Designing a nanobody against a conserved domain protein from Methylococcus

Target, a Methylococcus conserved domain protein (possibly a single domain of it): MTKVHVFCAALAWFTLPVHACEGLEVSGARVMESPPGASVLAGFATLRNGGDVPLVIRRADSPDFSAVEFHSLVQRDGLVRMTVDDSLTVPPHGLLVIKSGERHLMLLKPARNFHEGDWITVRLFCSSGMLEVKMPVEKGG

Starting nanobody, numbered sequentially rather than by an antibody scheme: QLQLVESGGGLVQAGGSMRLSCAASRNVVLVEYGWHRQAPGKQRELVAKIFRGLIDYADSVKGRFTISRDNTKNTVYLQMNSLKVEDTAVYYCAAYSGDALKQYWGQGTQVTVSS

The two are predicted to dock like this:
């Protein structure tokens, strides 16, 4: 009785994930500096999935912002339009590139002004947990 | 290049209304538009800004001024009601393009409120 409970409980409840979003690697993460008082900042990164199944990022947030949204740019009738994506999917053993002209992480209503050299924390949420990404603020063009 | 052209300024009596327009020369994605003003001898100050549904106003104009945009015409408006002499300034349209990472300014339009 005692040995069975200890064995089951110890194996099931004391194992902490070594890392969240297994297989996900983030590179080139950055947020572009905006004028003081801007309501939005744009973030960019490359998401890499080293796993054998599609990796779905269902949402993101940041302690320094009211919201983080996933945006795609779509051409339609000669116009470029912005759409909000519900999630990001990184193909098995593949990439999703978040780059200017194609996709953005939209960081809404910053709690303070950010300048080149500051760091922003963004949290990415997948089915297996959360990955925290440190994103340097870079000077725009 | 994005060009911004303001119009609608002029002379108005205190208590009156005026509408400013800002025409953008092309469609730009990830654009936050704003109206700024500069009174003689003072620094340029933000009056109102708009990005999608996110709108913000300077405290001095809340309840009196309204910013809006028409994406089909690439035009931003500032409706100014209950104008006061202290609203006298050159009003500038501004656009920040998050995709181009650039701030753009119009040449300004004079608003003069007489008592």
């Amino acid at each position: 009785m005692t040995k069975v409970h200890v064995f089951c409980a110890a194996l099931a409840w004391f194992t902490l994930p070594v890392h969240a979003c297994e297989g996900l690697e983030v590179s080139g993460a950055r947020v572009m500096e905006s004028p003081p008082g801007a309501s939005v900042l744009a973030g960019f990164a490359t998401l890499r999935n080293g796993g054998d199944v599609p990796l779905v990022i269902r949402r993101a947030d940041s302690p320094d912002f009211s919201a983080v949204e996933f945006h795609s740019l779509v051409q339609r009738d000669g116009l470029v339009r912005m759409t909000v994506d519900d999630s990001l999917t990184v193909p098995p053993h593949g990439l999703l590139v978040i780059k200017s002209g194609e996709r953005h992480l939209m960081l809404l209503k910053p709690a303070r002004n950010f300048h080149e050299g500051d760091w922003i924390t963004v949290r990415l949420f997948c089915s297996s947990g959360m990955l925290e990404v440190k994103m340097p603020v870079e000077k725009g063009g | 290049q994005l060009q911004l052209v303001e119009s609608g300024g002029g002379l108005v009596q205190a208590g009156g209304s005026m509408r400013l327009s800002c025409a953008a020369s092309r469609n730009v994605v990830l654009v936050e538009y704003g109206w700024h003003r500069q009174a003689p001898g003072k620094q340029r100050e933000l009056v109102a800004k708009i990005f999608r549904g996110l709108i913000d106003y300077a405290d001095s104009v809340k309840g009196r001024f309204t910013i809006s945009r028409d994406n089909t015409k690439n035009t931003v408006y500032l409706q100014m009601n209950s104008l006061k002499v202290e609203d006298t300034a050159v009003y500038y349209c501004a656009a920040y393009s998050g995709d181009a990472l650039k701030q753009y300014w119009g040449q300004g339009t004079q608003v003069t409120v007489s008592s």

All structures and binding effects described here were predicted, and none was measured.

The first mutant was L30M+E32R+G98K, spanning CDR1 and CDR3. The starting nanobody could not be placed reliably on the target, so the old residues had no assignable contacts. With these mutations installed, it was predicted to be an inferior binder, and the parent sequence stayed. The mutant's placement was uncertain too, leaving no structural explanation.

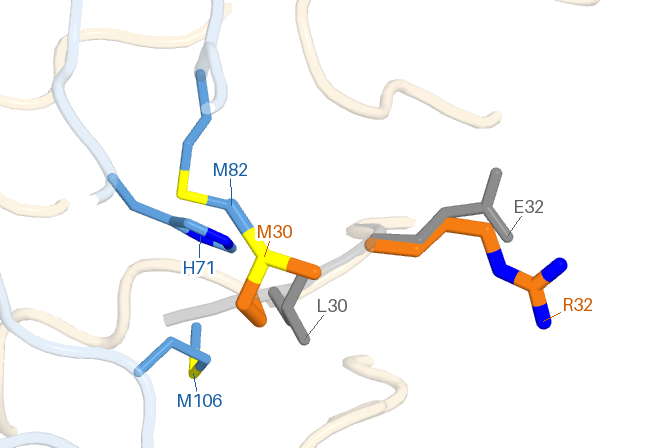
Binder mutations E32R and L30M near target H71, M82 and M106, with the old binder laid onto the new pose, old side chains gray, new ones orange and target residues blue. In every panel, a dashed line is a polar contact in that particular model; the text goes by what most predictions agree on, which may be fewer bonds.

K49H+F51D changed two CDR2 residues whose partners were likewise unknown. Computed against the parent sequence, the outcome was negative for binding, and the pair was dropped. No trustworthy arrangement emerged, and the effects of losing the lysine and the aromatic ring could not be separated.

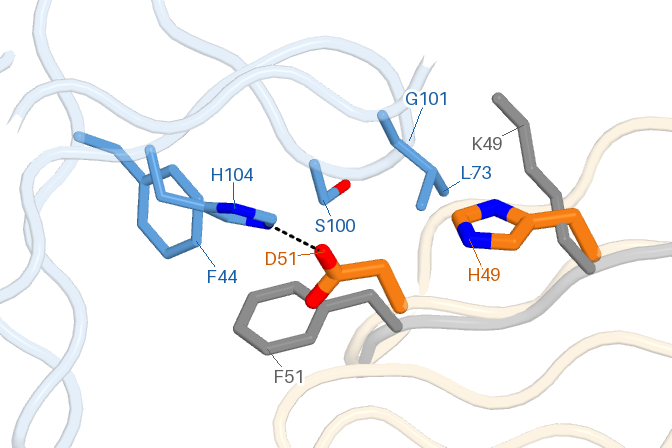
Binder mutations F51D and K49H near target F44, L73 and H104, with the old binder laid onto the new pose.

L30V+Y96W shortened a CDR1 side chain and enlarged a CDR3 ring, neither with defined contacts beforehand. The predicted interaction with the target benefited, and this became the parent sequence. The nanobody now had a definite placement, with its W96 against target P35 and its V30 making no consistent contact. A broad indole suits the face of a proline, so the tryptophan was the likelier contributor, although neither mutation was tested alone.

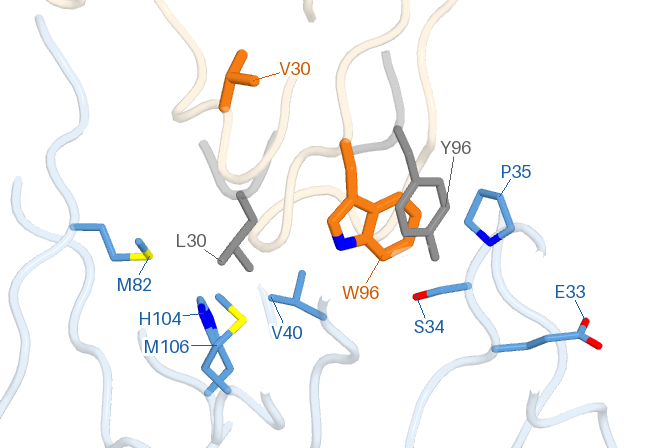
Binder mutations Y96W and L30V with target S34, P35, V40 and M82.

In V29F+K49L, the old valine had rested against target V80, R81 and M82, while the lysine had hydrogen bonded to target S39 and the backbone of G37. With both mutations in place, the modelled binder proved inferior and was set aside. Its position on the target became uncertain. Leucine cannot make the lysine's hydrogen bonds, and phenylalanine may have been too large for the valine's site; either could have been responsible.

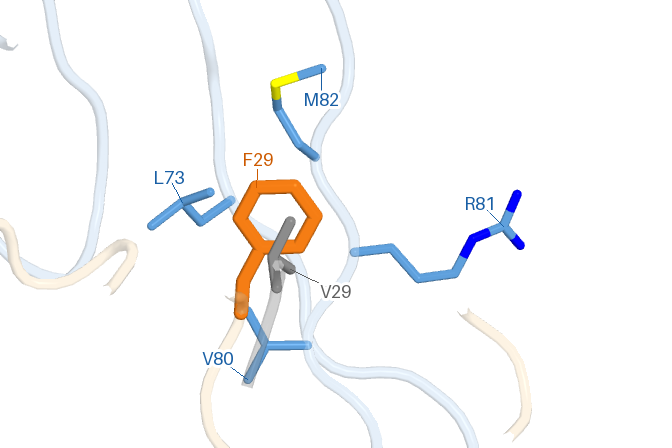
Binder mutation V29F with target L73, V80, R81 and M82.

E32H+L101F replaced a glutamate that lay against target S39, hydrogen bonding to its side chain and backbone, and a leucine that touched target F44. Relative to the parent sequence, the computed effect on binding was negative, so neither was kept. The complex was too uncertain to read contacts from. Disturbing the bonds to the serine was a plausible cause, though this mutant did not isolate it.

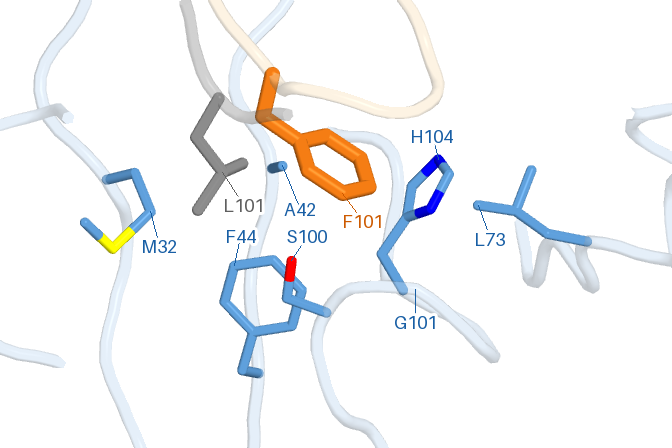
Binder mutation L101F with target M32, A42, F44 and H104.

R52G removed a CDR2 side chain that formed a salt bridge with target E69 and a hydrogen bond with target H71. The predicted interaction suffered, and the arginine stayed. The mutant had no dependable binding geometry. Glycine probably gave up those contacts without offering anything in return, and it may also have loosened the loop.

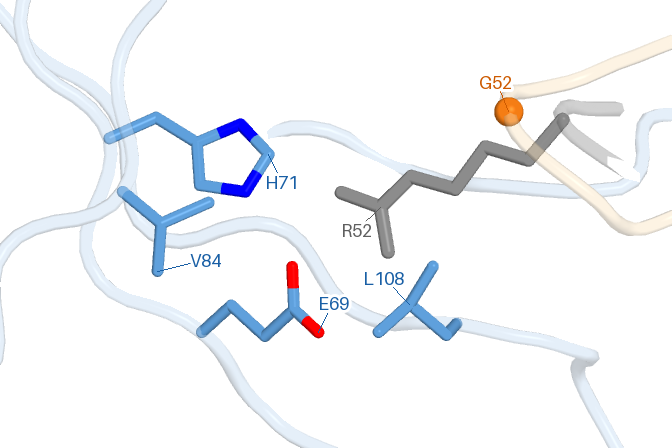
Binder mutation R52G with target E69, H71, V84 and L108.

R52M put a long, uncharged side chain where the same arginine had reached target E69 and H71. With methionine installed, the nanobody was expected to be a poorer binder, and the parent sequence was retained. Again it could not be placed with confidence. A flexible hydrophobic chain of similar length was apparently no substitute for the polar contacts.

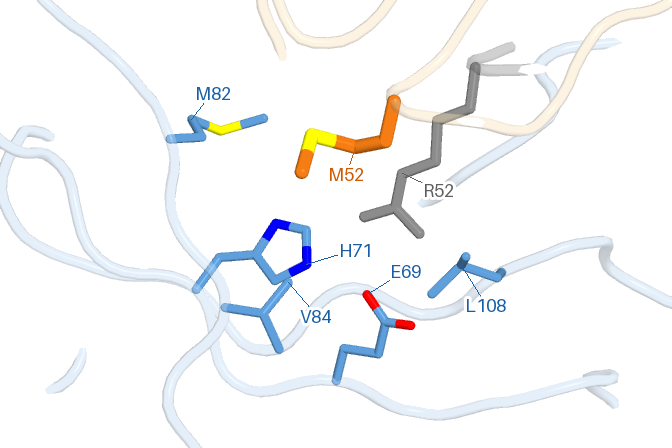
Binder mutation R52M with target E69, H71, M82 and L108.

K49Y+G98K altered the lysine bonded to target G37 and S39, together with a glycine that only grazed target H104. Computed against the parent sequence, the result was strongly negative for binding, and both were discarded. There was no reliable complex to inspect. Every mutant that replaced binder K49 or introduced K98 had now fared worse, suggesting that lysine suited the first site and not the second, but these changes had always come with others.

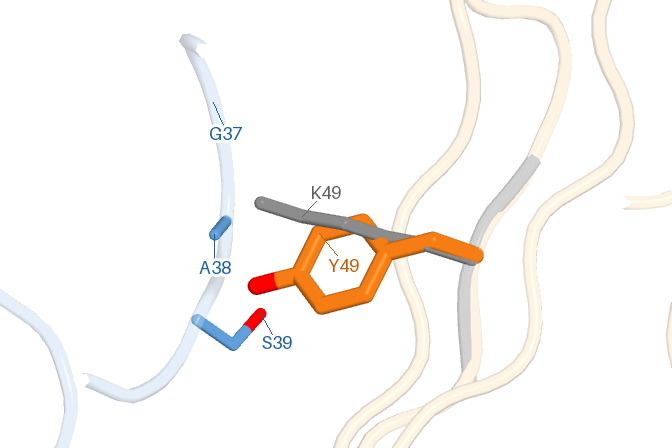
Binder mutation K49Y beside target G37, A38 and S39, with the mutant laid onto the earlier design's pose.

G98F gave an aromatic ring to that same glycine, which had made only glancing contact with target H104. The modelled interaction benefited greatly, and the mutant became the parent sequence. The new ring lay against target V40, L41, A42, H104 and M106. Elsewhere, binder W96 gained a hydrogen bond to the backbone of target V40, and binder F51 picked up target M106 as binder V31 lost it. Most likely the phenylalanine covered a largely hydrophobic patch on the target's strands that glycine had left unfilled.

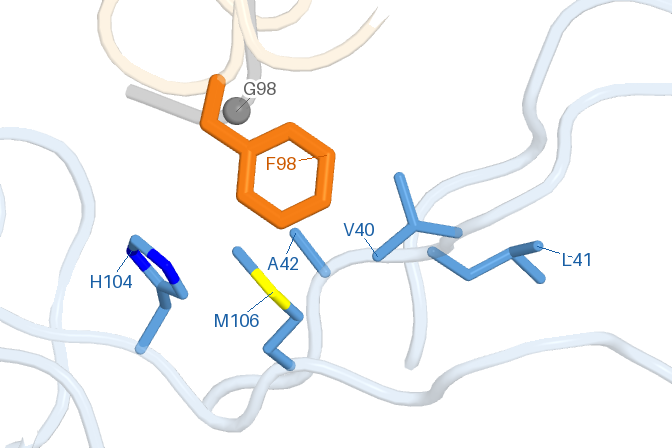
Binder mutation G98F with target V40, L41, A42, H104 and M106.

R52F exchanged the arginine, still salt bridged to target E69, for a phenylalanine. Carrying this mutation, the nanobody was predicted to be a far inferior binder, and it was not kept. The ring met target H71 and M82. Binder V30 gained contact with target H104, and binder K49 and L54 with target S39, while binder F51 lost target S39 and L108 and binder R26 lost target L79. The bulky ring seems to have shifted its neighbours without making up for the lost charge pair.

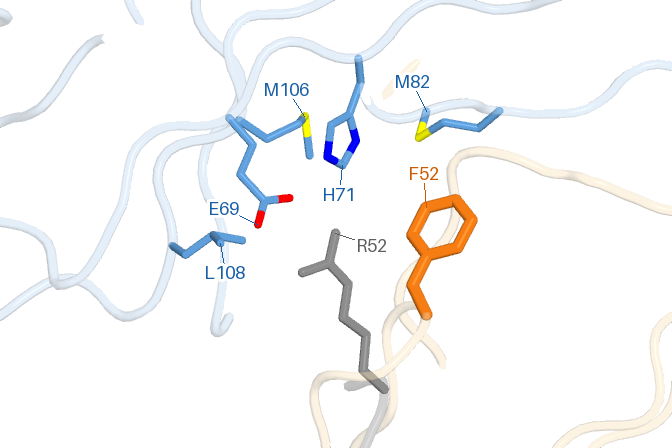
Binder mutation R52F with target E69, H71, M82 and L108.

S97D introduced a negative charge at a CDR3 serine that had no persistent contact with the target. The predicted interaction benefited, and the aspartate joined the parent sequence. It made no lasting contact either. Binder V30, F51 and L54 gained contacts with target L73, M82 and L108, respectively, while binder R26 lost target L79, binder F51 lost target S39, and binder W96 lost its bond to the target V40 backbone. An indirect effect on loop shape was possible, but the contacts did not clearly explain the gain.

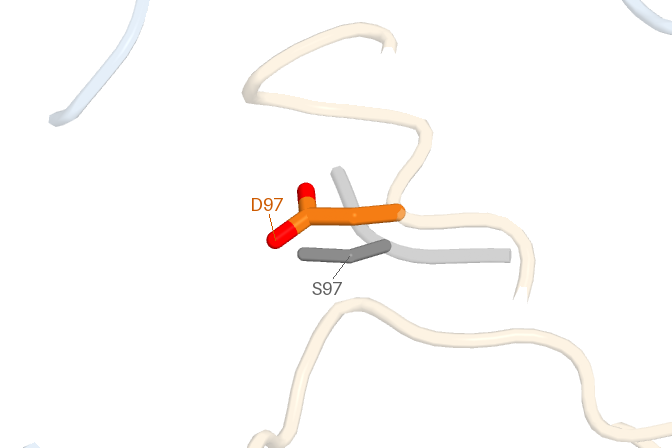
Binder mutation S97D, with no target residue close enough to be drawn.

A100E added another acid to CDR3, at an alanine that also lacked a regular partner. With glutamate installed, the modelled binder was about equivalent, and the parent sequence stood. The new side chain did not engage the target, which probably explained the indifference. Binder R52 lost its hydrogen bond to target H71 at no evident cost.

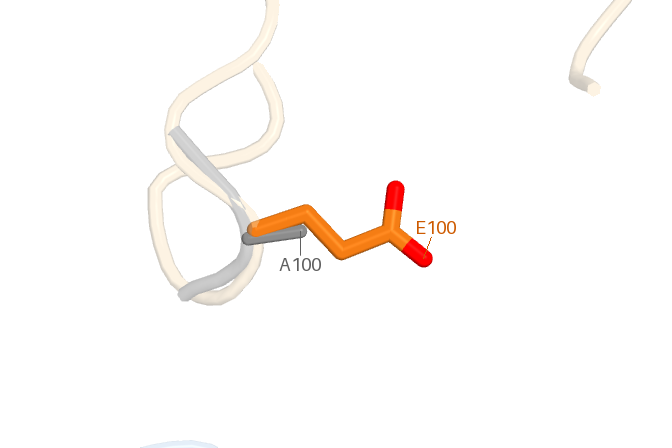
Binder mutation A100E, with no target residue near enough to be shown.

A100E+L101F combined that change with replacement of the leucine, which by now touched target M32 and G140. Computed against the parent sequence, the outcome was essentially flat for binding, and the pair was not adopted. Binder E100 again found no partner, while F101 kept the leucine's contacts and added target F44. Binder F51 and L54 both lost target L108, and binder D99 lost a hydrogen bond to target S100, so gains and losses may have cancelled.

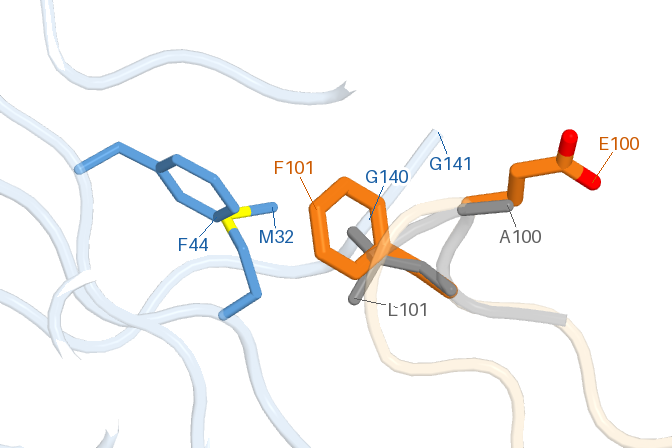
Binder mutations L101F and A100E with target M32, F44, G140 and G141.

L101F alone changed just the leucine lying against target M32 and G140. The predicted interaction was practically unaffected, and the parent sequence was unchanged. Once more the ring added target F44, and once more binder D99 lost a hydrogen bond to target S100. The site appeared to accept either hydrophobic residue. That cast suspicion on E32H in the earlier pairing, although the parent sequence had been different then.

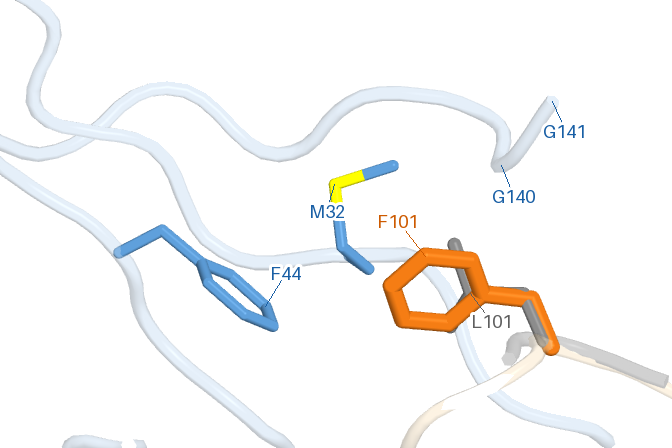
Binder mutation L101F with target M32, F44, G140 and G141.

R52P+L101F+Q103L replaced the arginine bonded to target E69 and H71, the leucine against target M32 and G140, and a glutamine that just brushed target P35. With all three installed, the nanobody was predicted to be a superior binder, and they were carried forward. Binder P52 sat against target M82, F101 added target F44, and L103 settled onto target P35. Binder V30, L54 and F98 gained contact with target M82, S39 and A42, respectively, while binder K49 lost its bond to target S39 and binder F51 lost target L108. Since L101F alone had been neutral, the gain probably involved leucine covering the target proline, the compact P52 stiffening CDR2, or both. In this combination the salt bridge was dispensable.

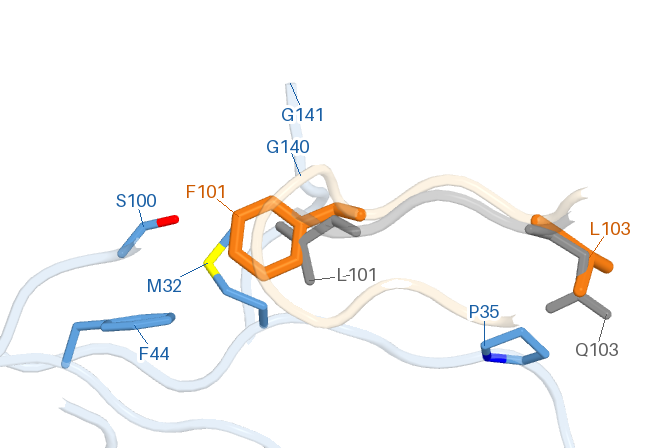
Binder mutations L101F and Q103L with target M32, P35, F44 and G140.

That mutant was the best design overall. It differed from the start by L30V+R52P+Y96W+S97D+G98F+L101F+Q103L and was predicted to bind far better, through a confidently modelled interface.

Final nanobody: QLQLVESGGGLVQAGGSMRLSCAASRNVVVVEYGWHRQAPGKQRELVAKIFPGLIDYADSVKGRFTISRDNTKNTVYLQMNSLKVEDTAVYYCAAWDFDAFKLYWGQGTQVTVSS

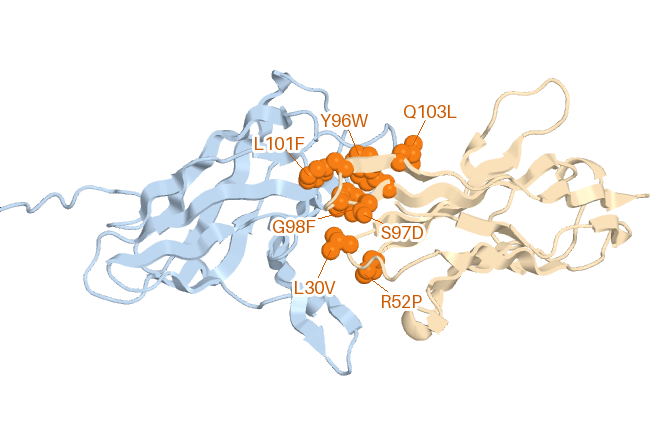
The whole final complex, with the target pale blue, the binder pale orange and the side chains that differ from the start as orange spheres.

Taken together, the predictions favored a binder that covered this target's hydrophobic surfaces with CDR3. The clearest preference was for phenylalanine at binder position 98, against target V40 and A42. Binder W96 and L103 both met target P35, with W96 also hydrogen bonding to target S34, though each arrived alongside other mutations. Binder position 101 took leucine or phenylalanine near target M32 and G140. From the other loops, the nonpolar V29, V30, F51 and P52 gathered around target M82, and L54 reached target S39, L108 and K109.

The favored designs also kept polar side chains where the target offered hydrogen bonds: binder E32 to target S39, binder K49 to the target G37 backbone, and binder D99 to target S100, G101 and H104. Aspartate was preferred over serine at binder position 97 without a steady contact, whereas glutamate at 100 added nothing. The predictions argued against glycine, methionine and especially phenylalanine at binder position 52, where arginine served, as did proline in combination. Less firmly, because these were never tested alone, they argued against replacing binder E32 or K49, enlarging V29, or putting a charge at 51 or 98.